# Reading a Minibinder Interface on a Moraxella Transglycosylase

A tryptophan in a surface loop is the landmark of this site on membrane-bound lytic murein transglycosylase D from Moraxella. The site also takes in a helix bearing two adjacent tyrosines and the start of the chain shown, which may be one domain of the protein.

Target sequence: MARKIYQEMGVSPDLVPILLAQLHAESGWNPSAVSPAQAQGLSQFIPSSARRFGVKYGTSDAAVRTQIQGQVKYMNYLLGFFNGNLNHALSAYNWGEGNMQKHLQGKRQMPAETRSYVPKIKRLSGYYR

Starting minibinder, 81 residues: SEKARKYRALLFLIMKRILRKMRKAAGGGDGDDDGFDKVTEESYAKLSAEEQEKVLARLEAKIKGNKAGVAFLKMIKRLIA

A model of the two together, with the target as the first chain:
């Protein structure tokens, strides 16, 4: 399902393993996952971001498709925001683009979770190549 | 092959996570040794392909004792395919 959605949305073949690893890291492939911060589903969207990117919560095929599609839409937005810098886009997915932008200006220190996020994604991506 | 080895490693990670969730849901403690808590990602990676398949078969058999775990594993395989 995920690989087919990525193909239909024109995701670069080089990016596909990264996006699969991101869903693995975010939710362990559990569409029912809920974080303490109220991020939910495969792609761990909070309610405001879910509304913005057309994400429906739930475990039905229709809801799961919107969660994967929303991941792609948000990553495309972040890649554009950070001028194609994948590491910055990935960190911003975890931490927020505002926090990441302030970090790049030297105004905010990246938390430990976010610092370990990109290495975790890249390590997991090897399993999906 | 390299792709087959990677897929086996991925299934190992996924099934270990499912079993941990099943054990937590059943109220099991850390002292409930099912023999698979001792096989780590590192030790699994050093096994031959035949040994890896035996580990995966034992993990899957453990999951098949639970309808929710079976359904979840089937869904994950479909999502990744």
């Amino acid at each position: 399902m995920a690989r087919k959605i990525y193909q239909e949305m024109g995701v670069s073949p080089d990016l596909v393993p990264i996006l699969l690893a991101q869903l693995h890291a975010e939710s362990g492939w559990n569409p029912s996952a809920v974080s303490p911060a109220q991020a939910q589903g495969l792609s761990q969207f909070i309610p405001s971001s879910a509304r913005r990117f057309g994400v429906k919560y739930g475990t039905s095929d229709a809801a799961v498709r919107t969660q994967i599609q929303g991941q792609v839409k948000y990553m495309n937005y972040l890649l554009g925001f950070f001028n194609g810098n994948l590491n910055h886009a990935l960190s911003a997915y975890n931490w927020g683009e505002g926090n990441m932008q302030k970090h790049l200006q030297g105004k905010r220190q990246m938390p430990a979770e976010t610092r370990s996020y990109v290495p975790k994604i890249k390590r997991l991506s090897g399993y999906y190549r | 092959s390299e792709k087959a080895r990677k897929y086996r490693a991925l299934l190992f990670l996924i099934m270990k996570r499912i079993l941990r969730k099943m054990r937590k849901a059943a109220g099991g403690g850390d002292g409930d040794d099912d023999g698979f808590d001792k096989v780590t990602e590192e030790s699994y990676a050093k096994l031959s392909a035949e040994e890896q398949e035996k580990v995966l078969a034992r993990l899957e058999a453990k999951i098949k004792g639970n309808k929710a775990g079976v359904a979840f594993l089937k869904m994950i395989k479909r999502l990744i395919a």

Every structure and binding effect here is a computer prediction, with nothing measured in the laboratory. Each candidate is made from, and compared with, the baseline: the best design so far.

## 1. L79A

Q: Binder Leu79, in helix 4, rests against target Met1, Trp29 and Leu42, and makes backbone hydrogen bonds with Met1 and Ala2. What does L79A do?

A: It scores far below the baseline. No reliable binding pose emerges. Alanine keeps the same backbone groups, so the likely cause is lost hydrophobic bulk.

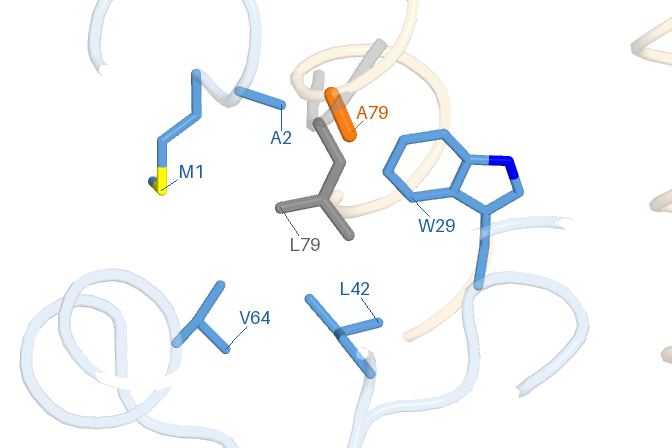
L79A is shown with the old side chain in gray, the new one in orange, and target Met1, Ala2, Trp29, Leu42 and Val64 in blue. Each close-up shows one of several predicted models, with close polar atoms joined by dashes; the text counts only contacts that most of the models share.

## 2. E41A

Q: Binder Glu41, in helix 2, forms a salt bridge with target Arg123 and a hydrogen bond to Tyr127. How does E41A fare?

A: It scores about level with the baseline and is not kept. Ala41 has no lasting target contact, and binder Ile80 and Ala81 lose contacts with target Tyr128 and Met1, respectively. The salt bridge may add little, as is common where water competes for charges.

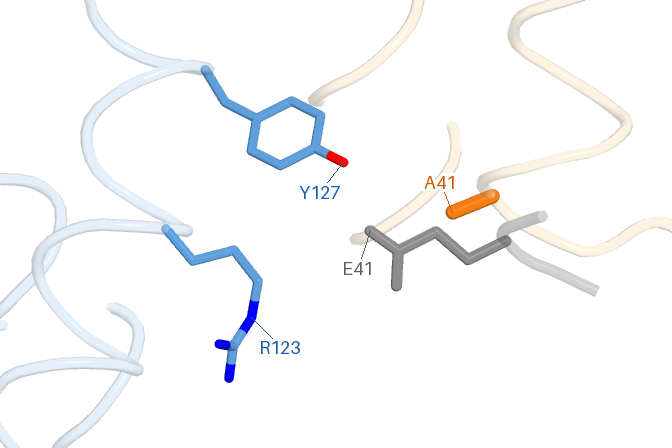
E41A is shown with target Arg123 and Tyr127.

## 3. L79M/I80V

Q: In binder helix 4, Leu79 meets target Met1, Trp29 and Leu42, while Ile80 meets Trp29 and Tyr128 and hydrogen-bonds through its backbone to Arg3. What follows from L79M/I80V?

A: The candidate underperforms heavily in silico. The binder cannot be placed with confidence. Methionine is more flexible and valine shorter, so shape may matter beyond hydrophobicity, though either substitution could be responsible.

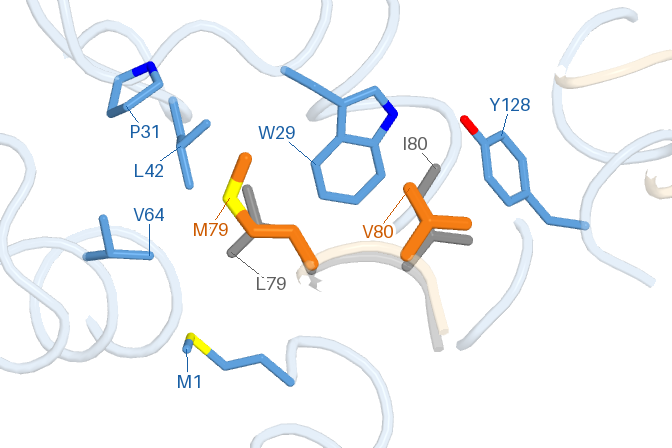
L79M/I80V appears among target Met1, Trp29, Leu42 and Tyr128.

## 4. I80S

Q: Binder Ile80 ends helix 4 against the rings of target Trp29 and Tyr128. What is the effect of I80S?

A: It scores below the baseline. The pose becomes uncertain, probably because a small polar serine covers an aromatic surface poorly.

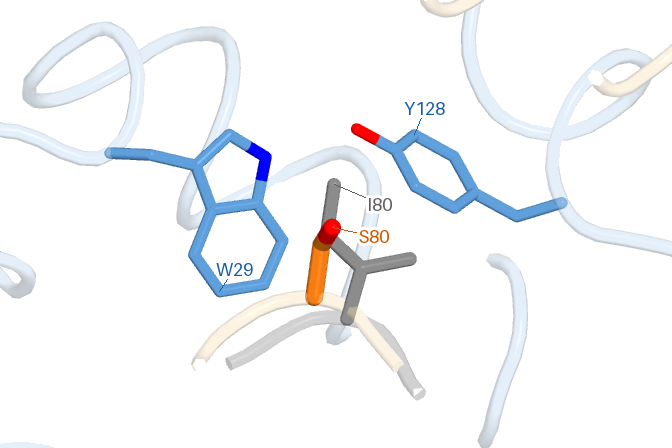
I80S is drawn beside target Trp29 and Tyr128.

## 5. L10S

Q: Binder Leu10, in helix 1, lies against target Tyr127 and Tyr128. How does L10S compare?

A: This candidate underperforms in silico. No dependable arrangement of the complex is predicted. Serine presumably offers too little nonpolar surface to the paired tyrosines.

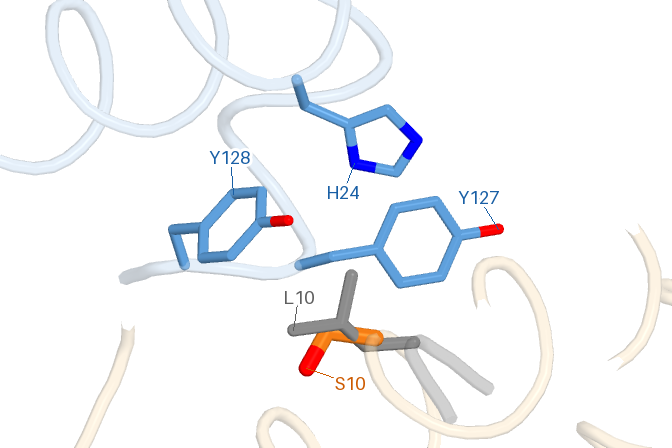
Target His24, Tyr127 and Tyr128 are shown around L10S.

## 6. K6M/F72L

Q: Binder Lys6, in helix 1, grazes target Gly126, Tyr127 and Arg129. Binder Phe72, in helix 4, sits on target Trp29 and Asn30. What does K6M/F72L change?

A: The result is roughly a tie, and the baseline stays. Met6 settles against target Tyr127, while Leu72 makes no consistent contact. A gain may offset a loss, or neither may matter much.

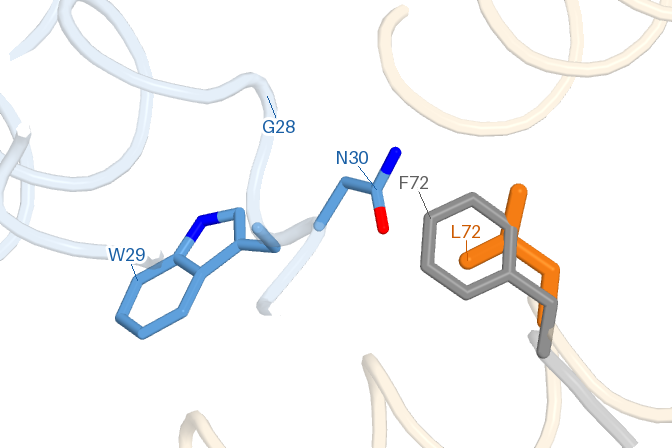
F72L is shown with target Gly28, Trp29 and Asn30.

## 7. F72I

Q: F72I replaces the binder ring that meets target Trp29 and Asn30 with a branched aliphatic side chain. Where does it rank?

A: It about matches the baseline and is set aside. Ile72 touches only Asn30. Binder Ile14 picks up target His24 and Trp29, while binder Arg17 nears the similarly charged target Lys120. The phenyl ring appears dispensable.

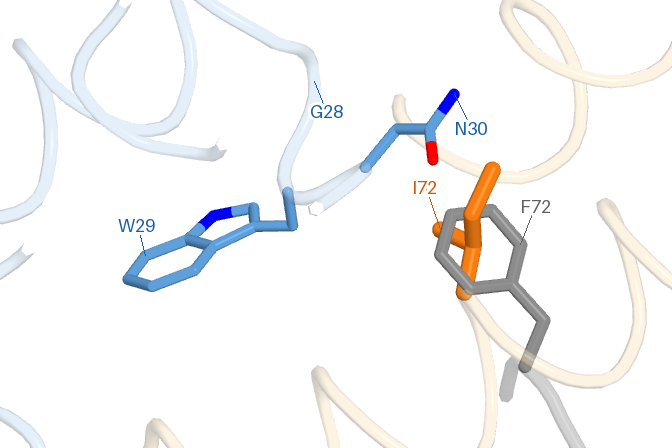
F72I appears beside target Gly28, Trp29 and Asn30.

## 8. L10Y/M75L

Q: Binder Leu10 contacts target Tyr127 and Tyr128, and binder Met75, in helix 4, leans on target Pro31. What happens with L10Y/M75L?

A: The pair scores below the baseline. Its placement on the target is unresolved. Tyrosine may crowd the target's rings, or leucine may fit Pro31 less well, but the two effects cannot be separated.

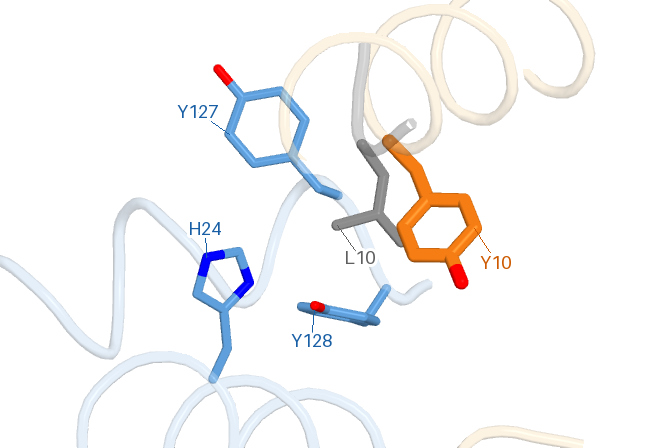
L10Y is drawn with target His24, Tyr127 and Tyr128.

## 9. L10I

Q: L10I moves the branch point of the binder side chain facing target Tyr127 and Tyr128. How does the isomer perform?

A: It outperforms leucine in silico and becomes the baseline. Ile10 keeps both tyrosines, binder Lys6 gains target Tyr127, and binder Ile14 gains target Trp29. Binder Ile80 and Ala81 let go of target Tyr128 and Met1, respectively. Branching nearer the backbone may seat helix 1 more snugly.

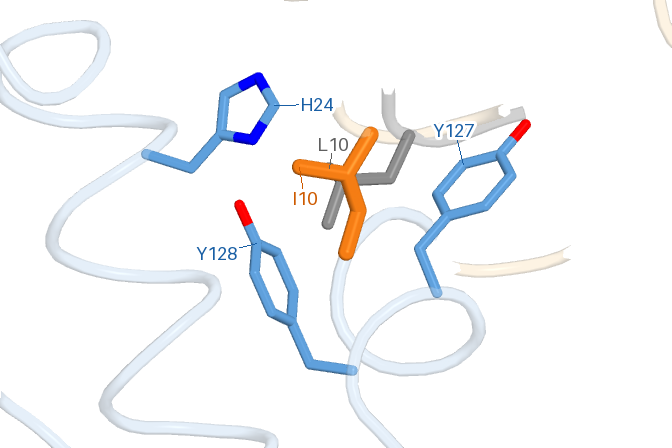
L10I is shown beside target His24, Tyr127 and Tyr128.

## 10. I10M

Q: Binder Ile10 now spans target Tyr127 and Tyr128. What comes of the longer, unbranched side chain in I10M?

A: It scores below the baseline, so Ile10 stays. Met10 holds only Tyr128, although binder Ala81 regains its backbone bond to target Met1. A compact, branched shape seems better suited to meeting both rings.

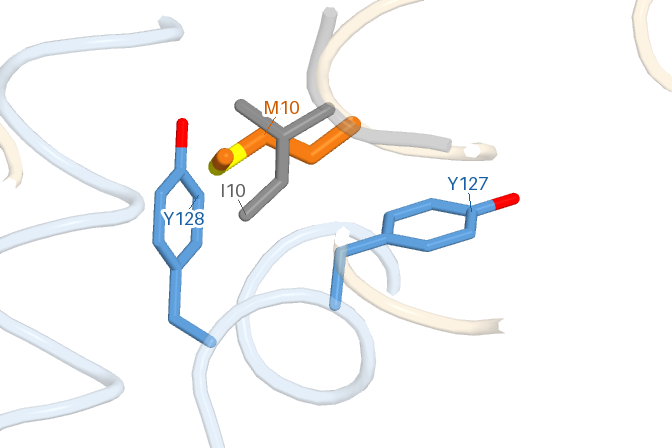
I10M appears with target Tyr127 and Tyr128.

## 11. F72H

Q: Binder Phe72 lies on the target loop at Trp29 and Asn30. How does the smaller, polar ring of F72H fare?

A: The candidate scores above the baseline and replaces it. His72 keeps Asn30 and hydrogen-bonds to the backbone of target Gly28. Binder Ile14 shifts from target Trp29 to His24 and Gly28, and binder Arg78 loses its backbone bond to target Met1. The gain plausibly comes from the new hydrogen bond, which phenylalanine, leucine and isoleucine side chains cannot make.

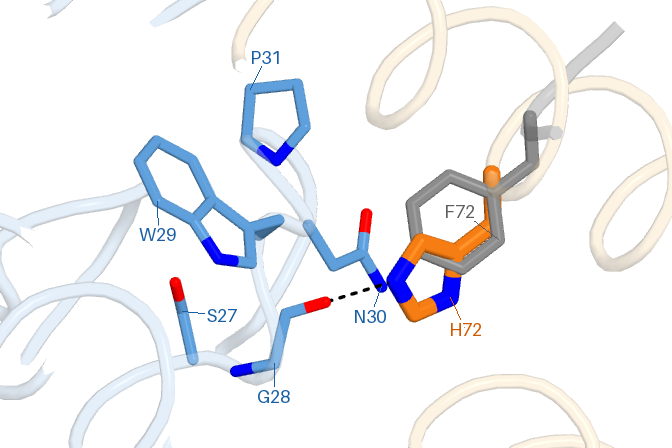
F72H is shown along target Ser27 through Pro31.

## 12. L13F

Q: Binder Leu13, in helix 1, touches target His24 and Tyr127. What does L13F do?

A: It scores on a par with the baseline and is not adopted. Phe13 has the same partners, while binder Glu41 loses its hydrogen bond to Tyr127. The ring apparently adds little to what leucine supplies.

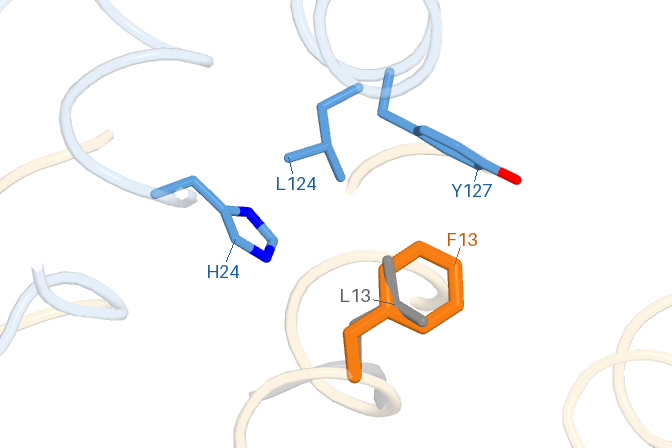
Target His24, Leu124 and Tyr127 are drawn around L13F.

## 13. I80N

Q: In this baseline, binder Ile80 rests on target Trp29. What is the result of I80N?

A: It underperforms in silico. Asn80 only brushes target Trp29 and Tyr128. Binder Ile76 also leaves Trp29, and binder Leu79 loses its backbone bonds to target Met1 and Ala2. Together with I80S, this suggests that a nonpolar residue here holds the end of helix 4 in place.

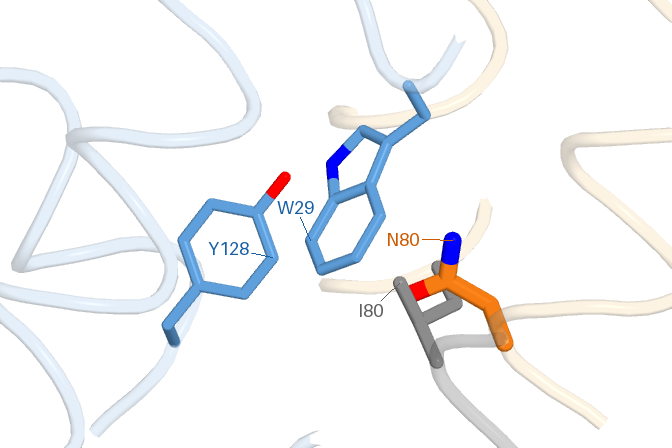
I80N is shown with target Trp29 and Tyr128.

## 14. H72R/M75F

Q: Binder His72 engages target Gly28 and Asn30, and binder Met75 meets target Pro31. How does H72R/M75F compare?

A: It ranks below the baseline. Arg72 keeps the histidine's contacts, Phe75 adds target Val64 to Pro31, and binder Ile14 returns from target His24 and Gly28 to Trp29. These contacts neither explain the drop nor single out a substitution.

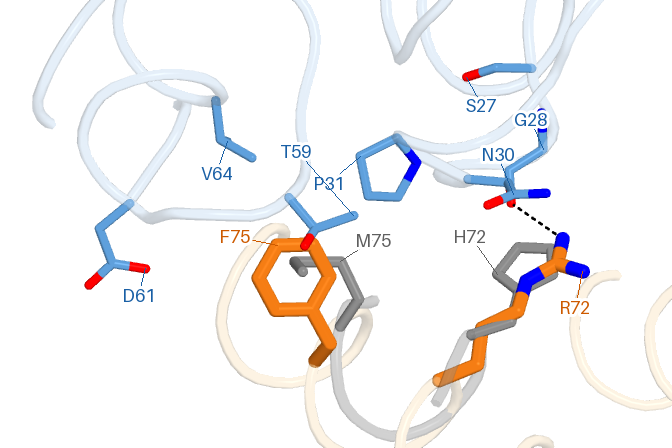
H72R/M75F appears with target Gly28, Asn30, Pro31 and Val64.

## 15. K21L

Q: Binder Lys21, in helix 1, makes glancing contact with target Asn30. What follows from K21L?

A: The ranking is essentially unchanged, and lysine stays. Leu21 finds no stable partner on the target, suggesting that this position is peripheral.

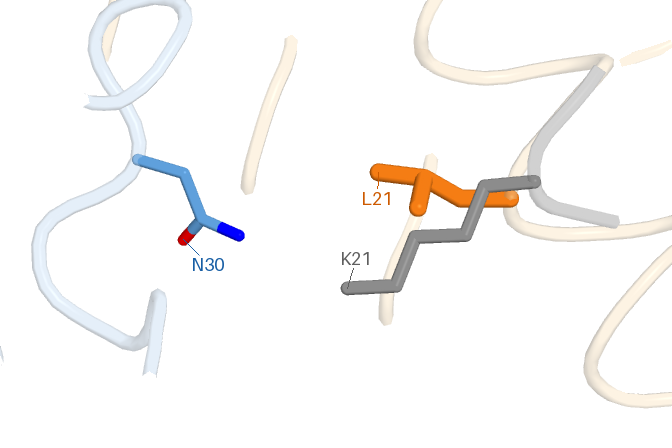
K21L is drawn with target Asn30.

## 16. E41D

Q: Binder Glu41 reaches target Arg123 and Tyr127. E41D keeps the charge on a shorter side chain, so where does it land?

A: It scores below the baseline. Asp41 maintains neither contact. Alanine lost both without penalty in an earlier baseline, so reach alone does not explain this. Aspartate's poor helix propensity may contribute.

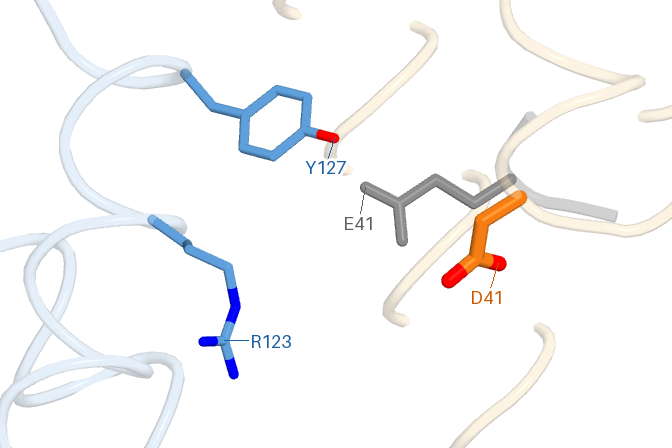
E41D appears with target Arg123 and Tyr127.

## 17. A9I/I76A

Q: Binder Ala9, in helix 1, touches target Tyr127, and binder Ile76, in helix 4, touches target Trp29. What happens with A9I/I76A?

A: It outperforms the baseline by a wide margin in silico, and both substitutions carry forward. Each position keeps its partner. Binder Glu41 adds packing against Tyr127, binder Ile14 moves from target His24 and Gly28 to Trp29, and binder Ile80 regains its backbone bond to target Arg3. Redistributing bulk may let the helices settle better, though neither substitution is tested alone.

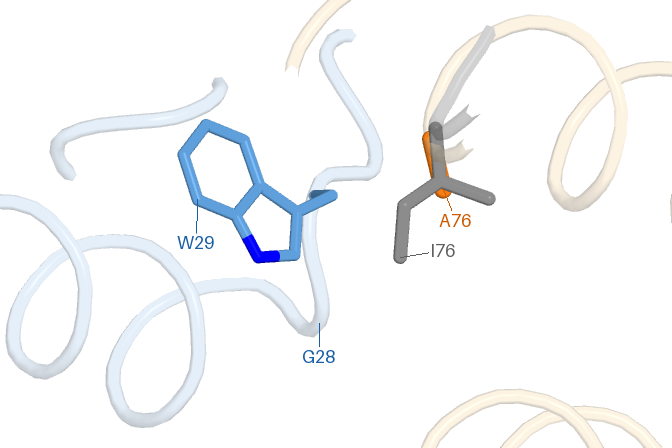
I76A is shown beside target Gly28 and Trp29.

## 18. I10W/L79F

Q: Binder Ile10 meets target Tyr127 and Tyr128, while binder Leu79 sits among target Met1, Trp29, Leu42 and Val64. How does I10W/L79F perform?

A: It scores far below the baseline. Trp10 contacts Trp29 and hydrogen-bonds to Tyr128 but leaves Tyr127, as does binder Lys6. Phe79 trades Trp29 and Leu42 for target Pro31, and binder Ile80 loses its bond to target Arg3. One or both rings are probably too bulky for the previous fit.

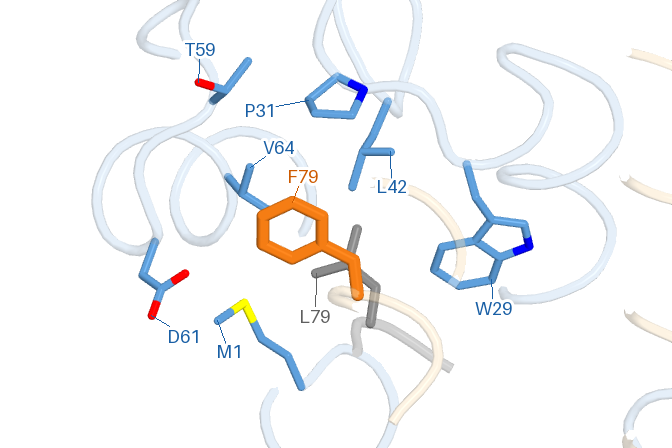
L79F is drawn among target Met1, Trp29, Pro31, Leu42 and Val64.

## 19. R78M

Q: Binder Arg78, in helix 4, forms a salt bridge with target Asp61. What does R78M change?

A: It scores about even with the baseline, which stands. Met78 only skims target Met1 and Asp61, so this charge pair seems to contribute little to predicted binding.

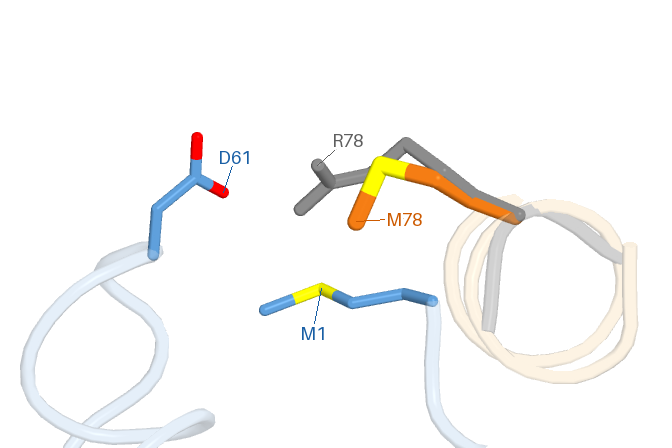
R78M is shown with target Met1 and Asp61.

## The final design and what the target favors

Candidate 17 is the best overall. It carries A9I/L10I/F72H/I76A, scores far above the starting design and has a confidently predicted interface.

Final sequence: SEKARKYRIILFLIMKRILRKMRKAAGGGDGDDDGFDKVTEESYAKLSAEEQEKVLARLEAKIKGNKAGVAHLKMAKRLIA

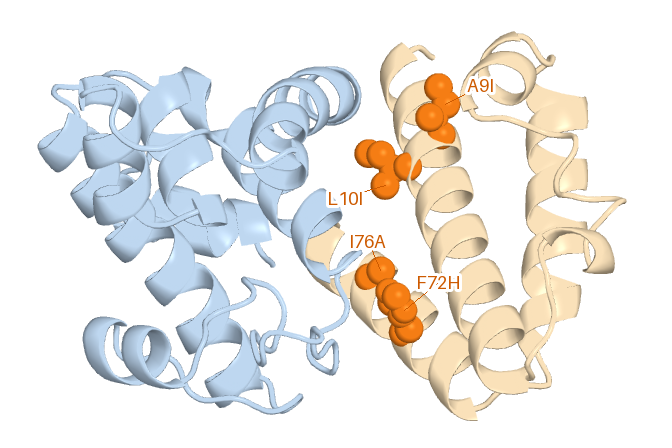
The final complex shows the target in pale blue and the binder in pale orange, with side chains that differ from the start as orange spheres.

The predictions favor a binder that covers two hydrophobic patches. At target Tyr127 and Tyr128, they favor compact, branched isoleucine at binder position 10, with leucine or phenylalanine at 13. Around target Trp29, they favor binder Leu79 and Ile80, whose backbones also hydrogen-bond to the target's first residues. Binder Ile9 and Ala76 are favored as a pair, and His72 adds a hydrogen bond to the target loop.

The modelled results argue against small polar residues at binder positions 10 and 80, methionine at 10, alanine at 79 and aspartate at 41. Aromatic rings at 10 and 79 also look unfavorable, although they appear only in paired substitutions. Either salt bridge, to target Arg123 or Asp61, can be lost at little predicted cost, so the predictions put well-fitted nonpolar side chains ahead of charge pairing.